# A minibinder for the DUF192 domain-containing protein of Prosthecochloris

A tryptophan in a loop of this target marks the binding site, with a lysine, a phenylalanine and a glutamate nearby. The binder, 89 residues long, also meets a leucine-rich stretch near the target's N-terminus. All structures here are predicted, and every change in binding comes from a model's assessment of those interfaces, not from measurement.

Target sequence: MSKTLPAFLLFLTSLFSEPHPVQCCDQKPSDEYEQWTIIASGDTLDVEVPLHEEGRSKGLMWRNKLGADEGMLFIFMNPGQLKFWMKNTFIPLDIAFINKQNIIINIEHMLRINNDSLLYSSDKPAKMALEVNAGWFKTHGVMEGDTLTILKNQGKKQN

Starting binder: DLDDEDRAARYFRFYSYYDEDGNHVREAEIGGLRITLIHDPEVDITDEDREEFEEQADEAVREAAEQAPGVSEEEIRAAVDELFEELQQ

This is the structural model for those sequences.
Amino acid sequence: MSKTLPAFLLFLTSLFSEPHPVQCCDQKPSDEYEQWTIIASGDTLDVEVPLHEEGRSKGLMWRNKLGADEGMLFIFMNPGQLKFWMKNTFIPLDIAFINKQNIIINIEHMLRINNDSLLYSSDKPAKMALEVNAGWFKTHGVMEGDTLTILKNQGKKQN
Amino acid sequence: DLDDEDRAARYFRFYSYYDEDGNHVREAEIGGLRITLIHDPEVDITDEDREEFEEQADEAVREAAEQAPGVSEEEIRAAVDELFEELQQ
């Protein structure tokens, strides 16, 4: 006998382009980054922007240092609640969650390095997240509710 | 054996929307995986549905852990549970 439609469906998909371990045809774009500029309260950040999910998932893991006015900008296709942690991350960081109008939603201080139990969450759906060295936002007078100017550089193209 | 460094996750991401058929779609992204829960909001969640969820969640966590070895089963299960928790609100 045919059963009724289930109340829900639960399933997994891979965010990587191919399940095959060998890179596909043209190239594997998984670690490509662009370099952009952010202006916050009149001060400049130089940010890496991961173009693909592999780069976003990795983030600043395993890095030994981050230049004083450098950061990483995470950009997502659609706004959503973001939760970050400091797994495999050895640089103390602050994070700003940013909406699609380039306005900082909230700032969190991620000071417990190499920690996989504390989650730092956006207070509202965020389109982006910006990681900088711990203390950078305070030192430069950048606060929740501030609007960032985000300038695309002439970024790297896929090979 | 997958390289844990290449599959580890810095973030969980949660979002929801309604599809063209009016189903509520909730998604969690972790470790290069997307876990999707789809629910017809006109269908009530019963105790039997909760039992079904537990079985599917166990299977989903096991499958996801095989694909993303840098993410613990506890972390994956928490993401799956959050999707279902939103269903009940």
């Amino acid at each position: 006998m045919s059963k009724t439609l289930p109340a829900f469906l639960l399933f997994l998909t891979s965010l990587f382009s191919e399940p095959h371990p060998v890179q596909c045809c043209d190239q594997k774009p998984s670690d490509e980054y662009e370099q952009w500029t952010i202006i916050a309260s009149g001060d400049t950040l130089d940010v890496e922007v991961p173009l693909h999910e592999e780069g976003r998932s990795k983030g600043l893991m395993w890095r030994n240092k981050l230049g004083a006015d450098e950061g990483m900008l995470f950009i997502f296709m659609n706004p959503g609640q973001l939760k970050f942690w400091m797994k495999n991350t050895f640089i103390p960081l602050d994070i700003a969650f940013i909406n699609k109008q380039n306005i900082i939603i909230n700032i969190e201080h991620m000071l417990r390095i190499n920690n996989d139990s504390l989650l730092y969450s956006s207070d509202k759906p965020a389109k982006m997240a910006l990681e900088v060295n711990a203390g950078w936002f305070k030192t430069h007078g950048v606060m929740e509710g501030d609007t960032l100017t985000i300038l695309k550089n002439q970024g790297k193209k896929q090979n | 054996d997958l390289d844990d460094e290449d599959r580890a996750a810095r973030y969980f991401r949660f979002y929801s929307y309604y599809d063209e058929d009016g189903n509520h779609v909730r998604e969690a992204e972790i470790g290069g995986l997307r876990i999707t829960l789809i629910h017809d909001p006109e269908v009530d969640i019963t105790d039997e549905d909760r039992e079904e969820f537990e079985e599917q969640a166990d299977e989903a966590v096991r499958e996801a852990a095989e694909q993303a070895p840098g993410v613990s089963e506890e972390e994956i299960r928490a993401a799956v549970d959050e999707l279902f928790e939103e269903l009940q609100q």

The binder's first strand pairs with the target's Gln81 and Lys83, and its third strand with the target's Leu9, Phe11 and Thr13. Each trial edits the reference, meaning the best design so far. Edited residues always belong to the binder.

## The second helix

Trial 1 puts aspartate in place of Glu82 and arginine in place of Glu86, and the modelled interaction gets stronger. Position 82 gives up a salt bridge to the target's Lys83, while Arg86 just reaches the target's Gln81, where glutamate had no steady contact. These small shifts do not clearly explain the gain. Both edits enter the reference.

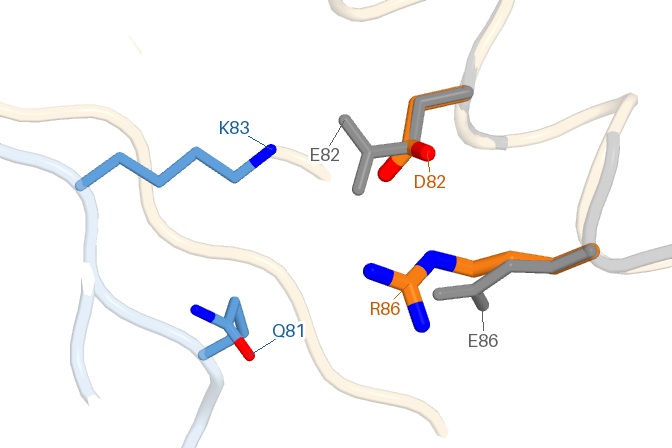
Asp82 and Arg86 with the target's Gln81 and Lys83; in close-ups, old side chains are gray, new ones orange and target residues blue. The close-ups each come from a single predicted structure, whose polar contacts are dashed; the text follows the consensus of the predictions, so the two can differ.

## The N-terminal loop and the strands

Trial 2 has isoleucine in place of Arg10, glutamine in place of Arg34 and phenylalanine in place of Glu52. It scores far below the reference, with no reliable placement on the target. Loop residue Arg10 had hydrogen-bonded to the backbone of the target's Trp85 and formed a salt bridge with its Glu131. Arg34 had paired with the target's Glu18, and Glu52 lay against its Phe8. Losing salt bridges may matter, but no edit is isolated.

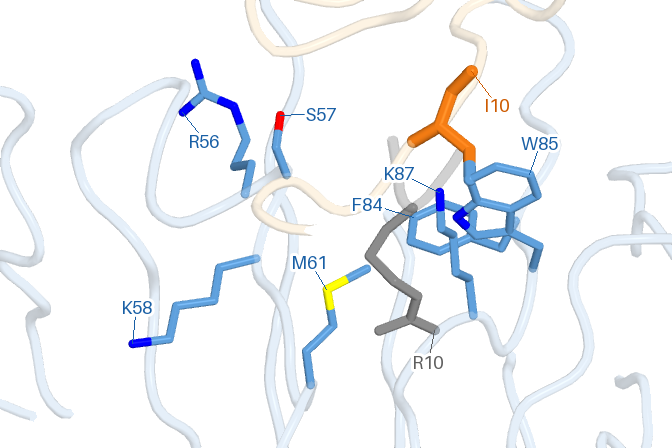
Isoleucine in place of Arg10, with target residues including Ser57, Met61 and Trp85.

Leucine in place of Arg10 and tyrosine in place of Glu29, in trial 3, are strongly disfavored by the calculation. The binder's position is again uncertain. Glu29, in the second strand, had rested on the target's Leu15. Leucine cannot supply arginine's charge or side-chain hydrogen bonds, which makes position 10 a suspect.

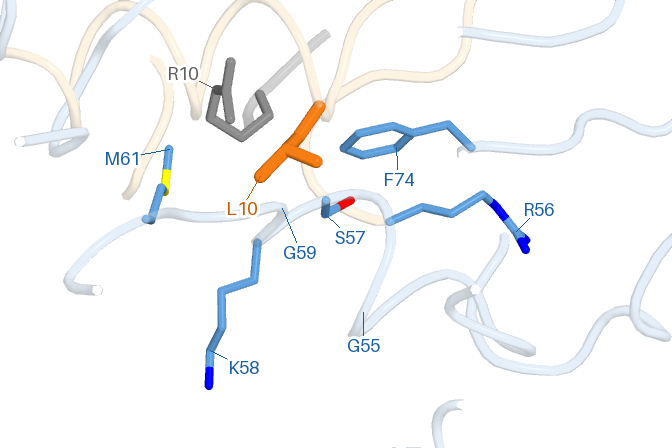
Leucine in place of Arg10, overlaid on the reference pose near the target's Ser57 and Met61.

Trial 4, with proline in place of Arg10 and serine in place of Arg13, is predicted to weaken binding greatly. No dependable complex emerges. Proline lacks the backbone NH that can donate a hydrogen bond, and serine is probably too short to cover the target's Phe76 and Leu82 as Arg13 does from the first strand.

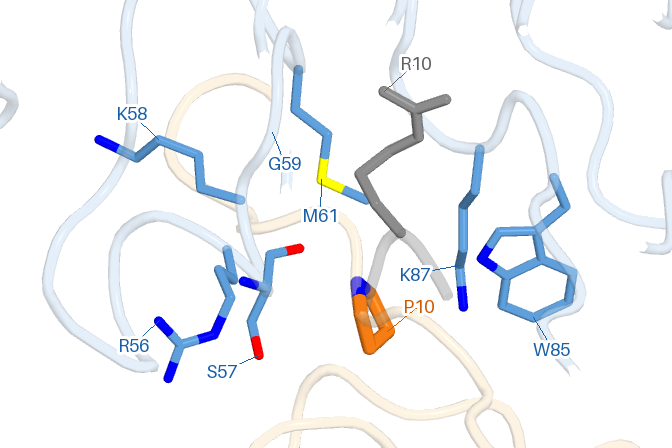
Proline in place of Arg10, overlaid on the reference pose near the target's Ser57, Met61 and Trp85.

In trial 5, threonine goes in place of Ile35, histidine in place of Gln56 and glutamate in place of Val71. The design is far less likely to bind, by the model, which cannot settle on a pose. Ile35 had contacted the target's Leu12, Gln56 its Phe8 and Val71, faintly, its Lys87. Making two hydrophobic positions polar could disturb either the interface or the binder's fold.

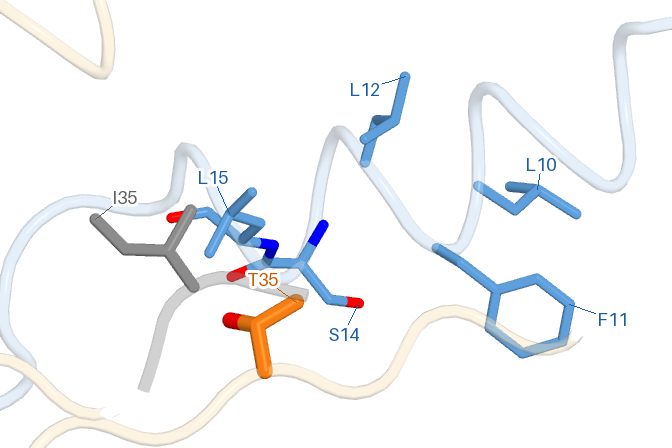
Threonine in place of Ile35, with the target's Leu10, Phe11 and Leu12.

## The first strand and the helices

Trial 6 brings methionine in place of Phe12 and glutamine in place of Glu75, and scores above the reference. Met12 keeps the backbone pairing and packing with the target's Lys83 and adds its Trp85 and Leu119. Gln75, in the second helix, settles against that tryptophan and removes a negative charge near the target's Asp116. Flexible, uncharged side chains may suit the surroundings of the indole ring. Both edits are kept.

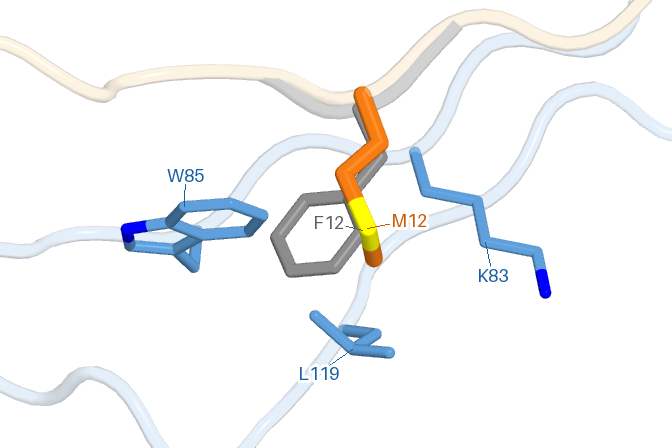
Methionine in place of Phe12, with the target's Lys83, Trp85 and Leu119.

Trial 7 uses leucine in place of Phe14, lysine in place of Ala60 and tryptophan in place of Phe84. The calculation favors the combination. Leu14 retains the contacts with the target's Gln81 and Lys83, and Trp84 stays on its Phe8. From the first helix, Lys60 packs against the target's Leu12 and hydrogen-bonds to its Leu10 backbone, both of which alanine only grazed. That reach may help, though Met12 loses the target's Leu119. All three edits carry forward.

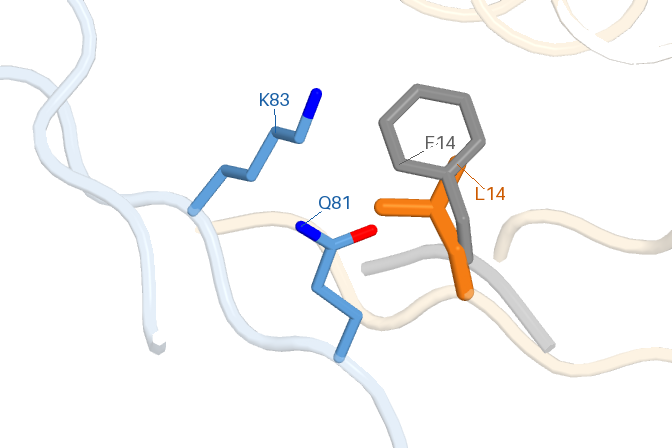
Leucine in place of Phe14, with the target's Gln81 and Lys83.

With glutamate in place of Arg13 and aspartate in place of Glu42, trial 8 scores about level with the reference. Glu13 still covers the target's Phe76 and Leu82 but loses its Gly80 and the hydrogen bond to its Asn78 backbone. Loop position 42 has no steady contact either way. Packing seems to matter more than charge at position 13. The reference stands.

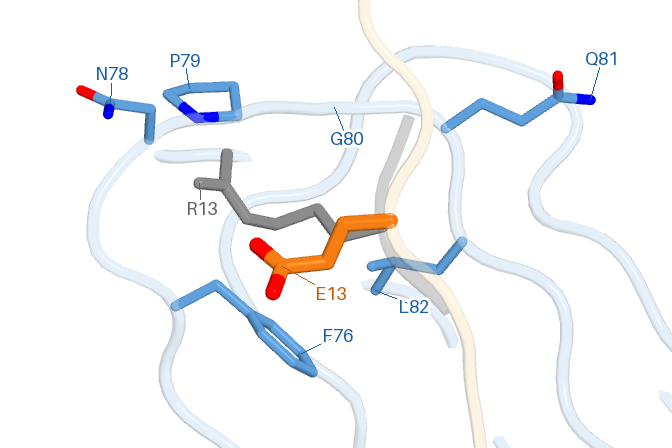
Glutamate in place of Arg13, with target residues including Phe76, Asn78 and Leu82.

## The loop and helix contacts

Trial 9 sets phenylalanine in place of Arg10 and glutamate in place of Asp82, and the modelled interaction gets much weaker. The ring lies against the target's Arg56 through Gly59, Phe74 and Phe84, but the salt bridge to its Glu131 and the hydrogen bond to its Thr89 disappear. Asp82 bridges to the target's Lys83 in the current reference, and glutamate does likewise. The likelier cause is therefore position 10, where packing apparently cannot replace polar bonds.

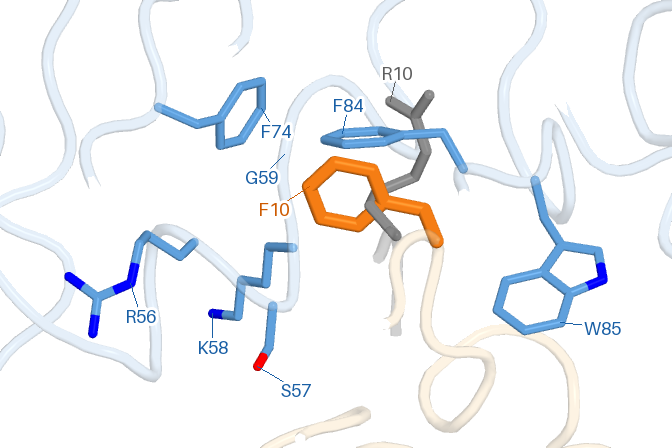
Phenylalanine in place of Arg10, with target residues including Arg56, Phe74 and Phe84.

Tryptophan in place of Asp6, tyrosine in place of Ile30 and lysine in place of Glu52 make up trial 10, which is disfavored by the calculation. Position 6 trades faint contact with the target's Trp62 and Asn88 for faint contact with its Phe16. Tyr30 remains on the target's Trp85 and Lys52 on its Phe8, so the larger rings gain little. Met12 loses its packing against the target's Lys83, and Lys60 its hydrogen bond, which may contribute. The edits are dropped.

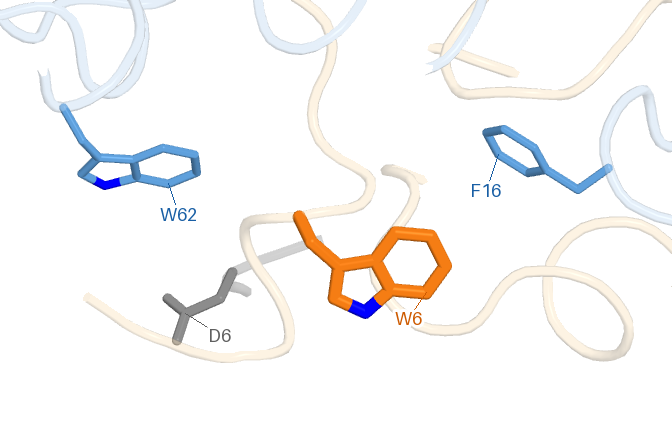
Tryptophan in place of Asp6, with the old binder overlaid on the new pose near the target's Phe16 and Trp62.

Trial 11 carries leucine in place of Ala8, glutamine in place of Arg10 and methionine in place of Ala64. It falls far below the reference in the calculation. Gln10 keeps the backbone pairing and hydrogen-bonds to the target's Glu131, but forms no salt bridge and loses much of the packing. Leu8 loses the target's Met61, while Met64 adds its Thr13 to its Leu12. Polarity alone seems insufficient at position 10, though the other edits may share the cost.

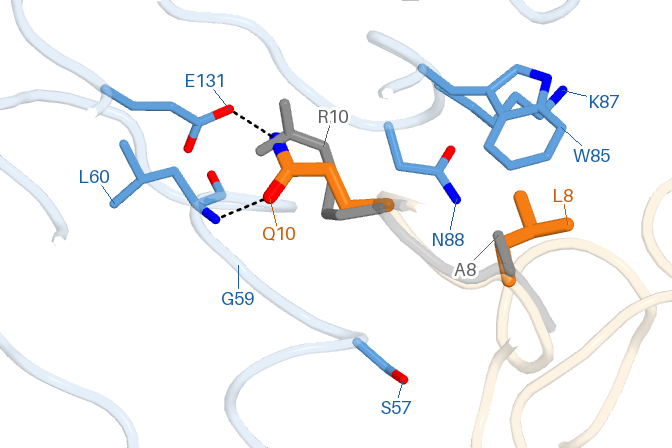
Gln10 and Leu8 with target residues including Trp85, Lys87 and Glu131.

Trial 12 tests alanine in place of Leu14 and leucine in place of Lys60, and predicted binding is essentially unchanged. Ala14 keeps the backbone pairing with the target's Gln81 but no longer reaches its Lys83. Leu60 exchanges a hydrogen bond for hydrophobic contact along the target's Leu10, Phe11 and Leu12. Either both positions are tolerant or the effects cancel. Neither edit is kept.

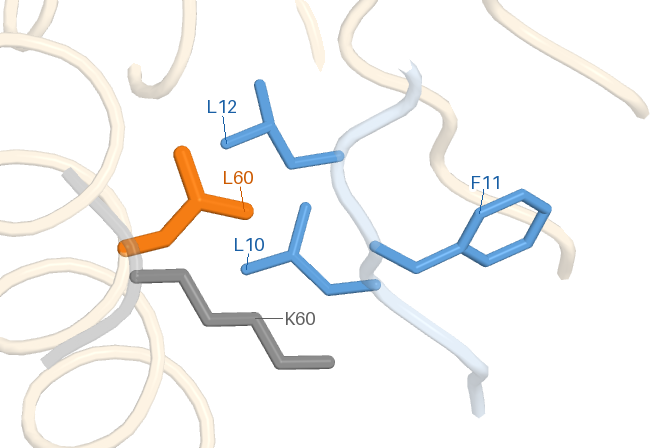
Leucine in place of Lys60, with the target's Leu10, Phe11 and Leu12.

Trial 13 places glycine in place of Ala8, alanine in place of Arg50 and valine in place of Ala78, and is predicted to strengthen binding. Val78, in the second helix, packs against the target's Trp85, which alanine scarcely reached. Gly8 loosens contact with the target's Met61 and Lys87, while the binder's Arg7 gains a backbone hydrogen bond to that lysine. Position 50 has no steady contact before or after. Fuller cover of the tryptophan and a more flexible loop are both plausible causes. This becomes the reference.

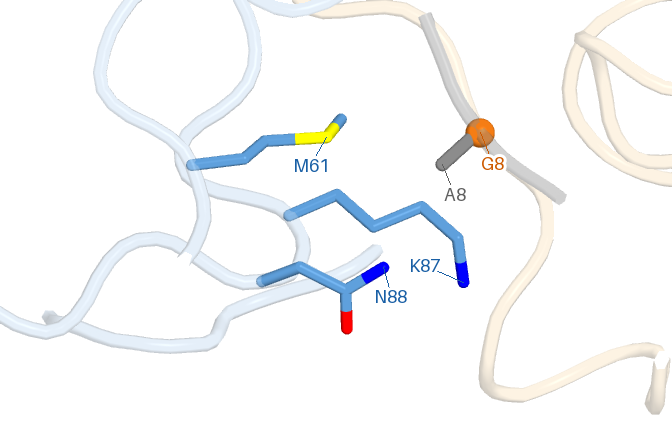
Glycine in place of Ala8, with the target's Met61, Lys87 and Asn88.

## The paired strands

Glutamine in place of Glu5 and valine in place of Ile38 leave the modelled interaction about the same in trial 14. Position 5 loses a backbone hydrogen bond to the target's Asn88. Val38 no longer reaches the target's Phe11 but preserves the strand pairing with its Leu9, perhaps the more important contact. The reference is retained.

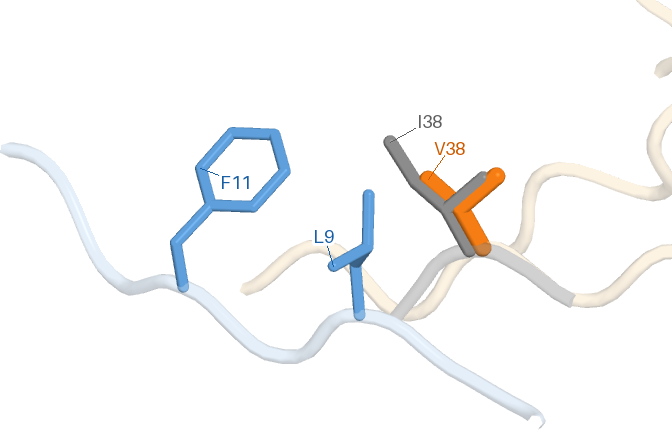
Valine in place of Ile38, with the target's Leu9 and Phe11.

Trial 15 has phenylalanine in place of Glu5, phenylalanine in place of Ile35 and lysine in place of Ala57. By the model, it is less likely to bind. Phe5 has no steady contact, Phe35 stays on the target's Leu12, and Lys57 merely brushes its Leu10, as alanine did. The binder's Arg7 and Lys60 lose their hydrogen bonds, so the added bulk may shift the fit. The edits are set aside.

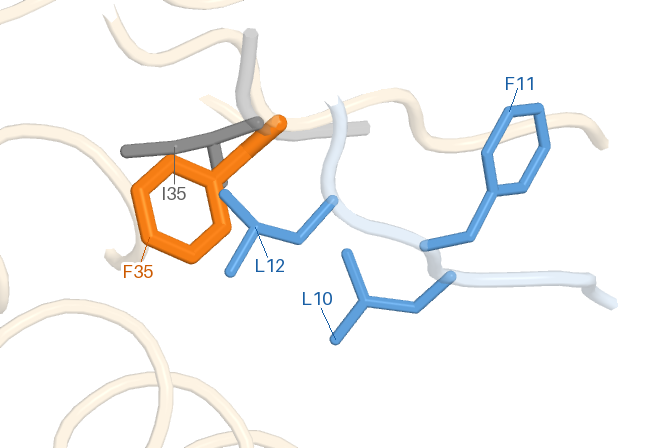
Phenylalanine in place of Ile35, with the target's Leu10, Phe11 and Leu12.

Trial 16, with arginine in place of Met12 and leucine in place of Phe53, scores far below the reference. Arg12 keeps its backbone pairing but loses the target's Trp85 and brings a positive charge close to its Lys83. Leu53 still contacts the target's Phe8 and Leu10. Repulsion and lost packing at position 12 are the likelier explanation, though the smaller side chain at 53 could also matter.

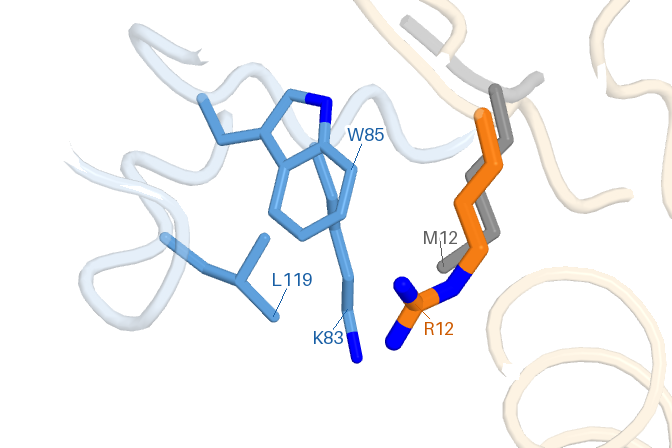
Arginine in place of Met12, with the target's Lys83, Trp85 and Leu119.

## The whole interface

The best design is that of trial 13, which also carries the edits of trials 1, 6 and 7. It scores far above the start, and its interface is predicted with confidence.

Final binder: DLDDEDRGARYMRLYSYYDEDGNHVREAEIGGLRITLIHDPEVDITDEDAEEFEEQADEKVREAAEQAPGVSEEQIRVAVDDLWERLQQ

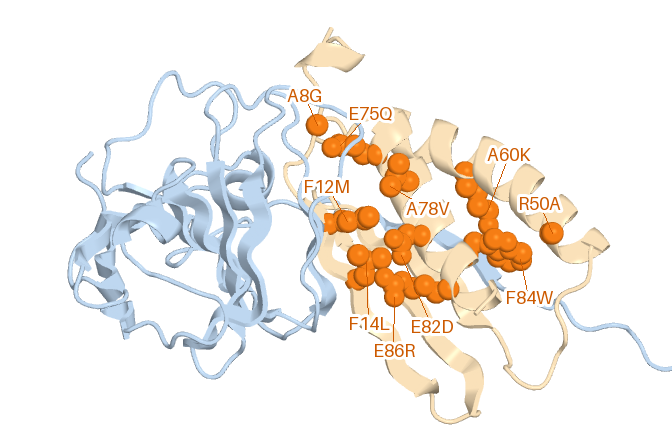
The final complex, with the target pale blue, the binder pale orange and side chains that differ from the start as orange spheres.

The predictions favor arginine at binder position 10, long enough to pack against the target's Ser57 and Met61 and charged to pair with its Glu131. Every design replacing it fares far worse in the model, although each also carries other edits. Around the target's Trp85, they favor uncharged side chains: Met12, Ile30, Gln75 and Val78.

The favored design pairs backbones with the target through binder positions 12, 14, 34, 36 and 38, and smaller side chains appear tolerable at 14 and 38. Its Leu33, Ile35, Leu37, Phe53 and Trp84 give hydrophobic cover to the target's Phe8, Leu10 and Leu12. Binder positions 13 and 60 seem to need enough length to pack, with charge less important.

On this evidence, avoid replacing Arg10, placing a positive charge at position 12 beside the target's Lys83, or adding aromatic bulk at loop positions 5 and 6. Threonine and phenylalanine at position 35 also appear only in designs the calculation disfavors.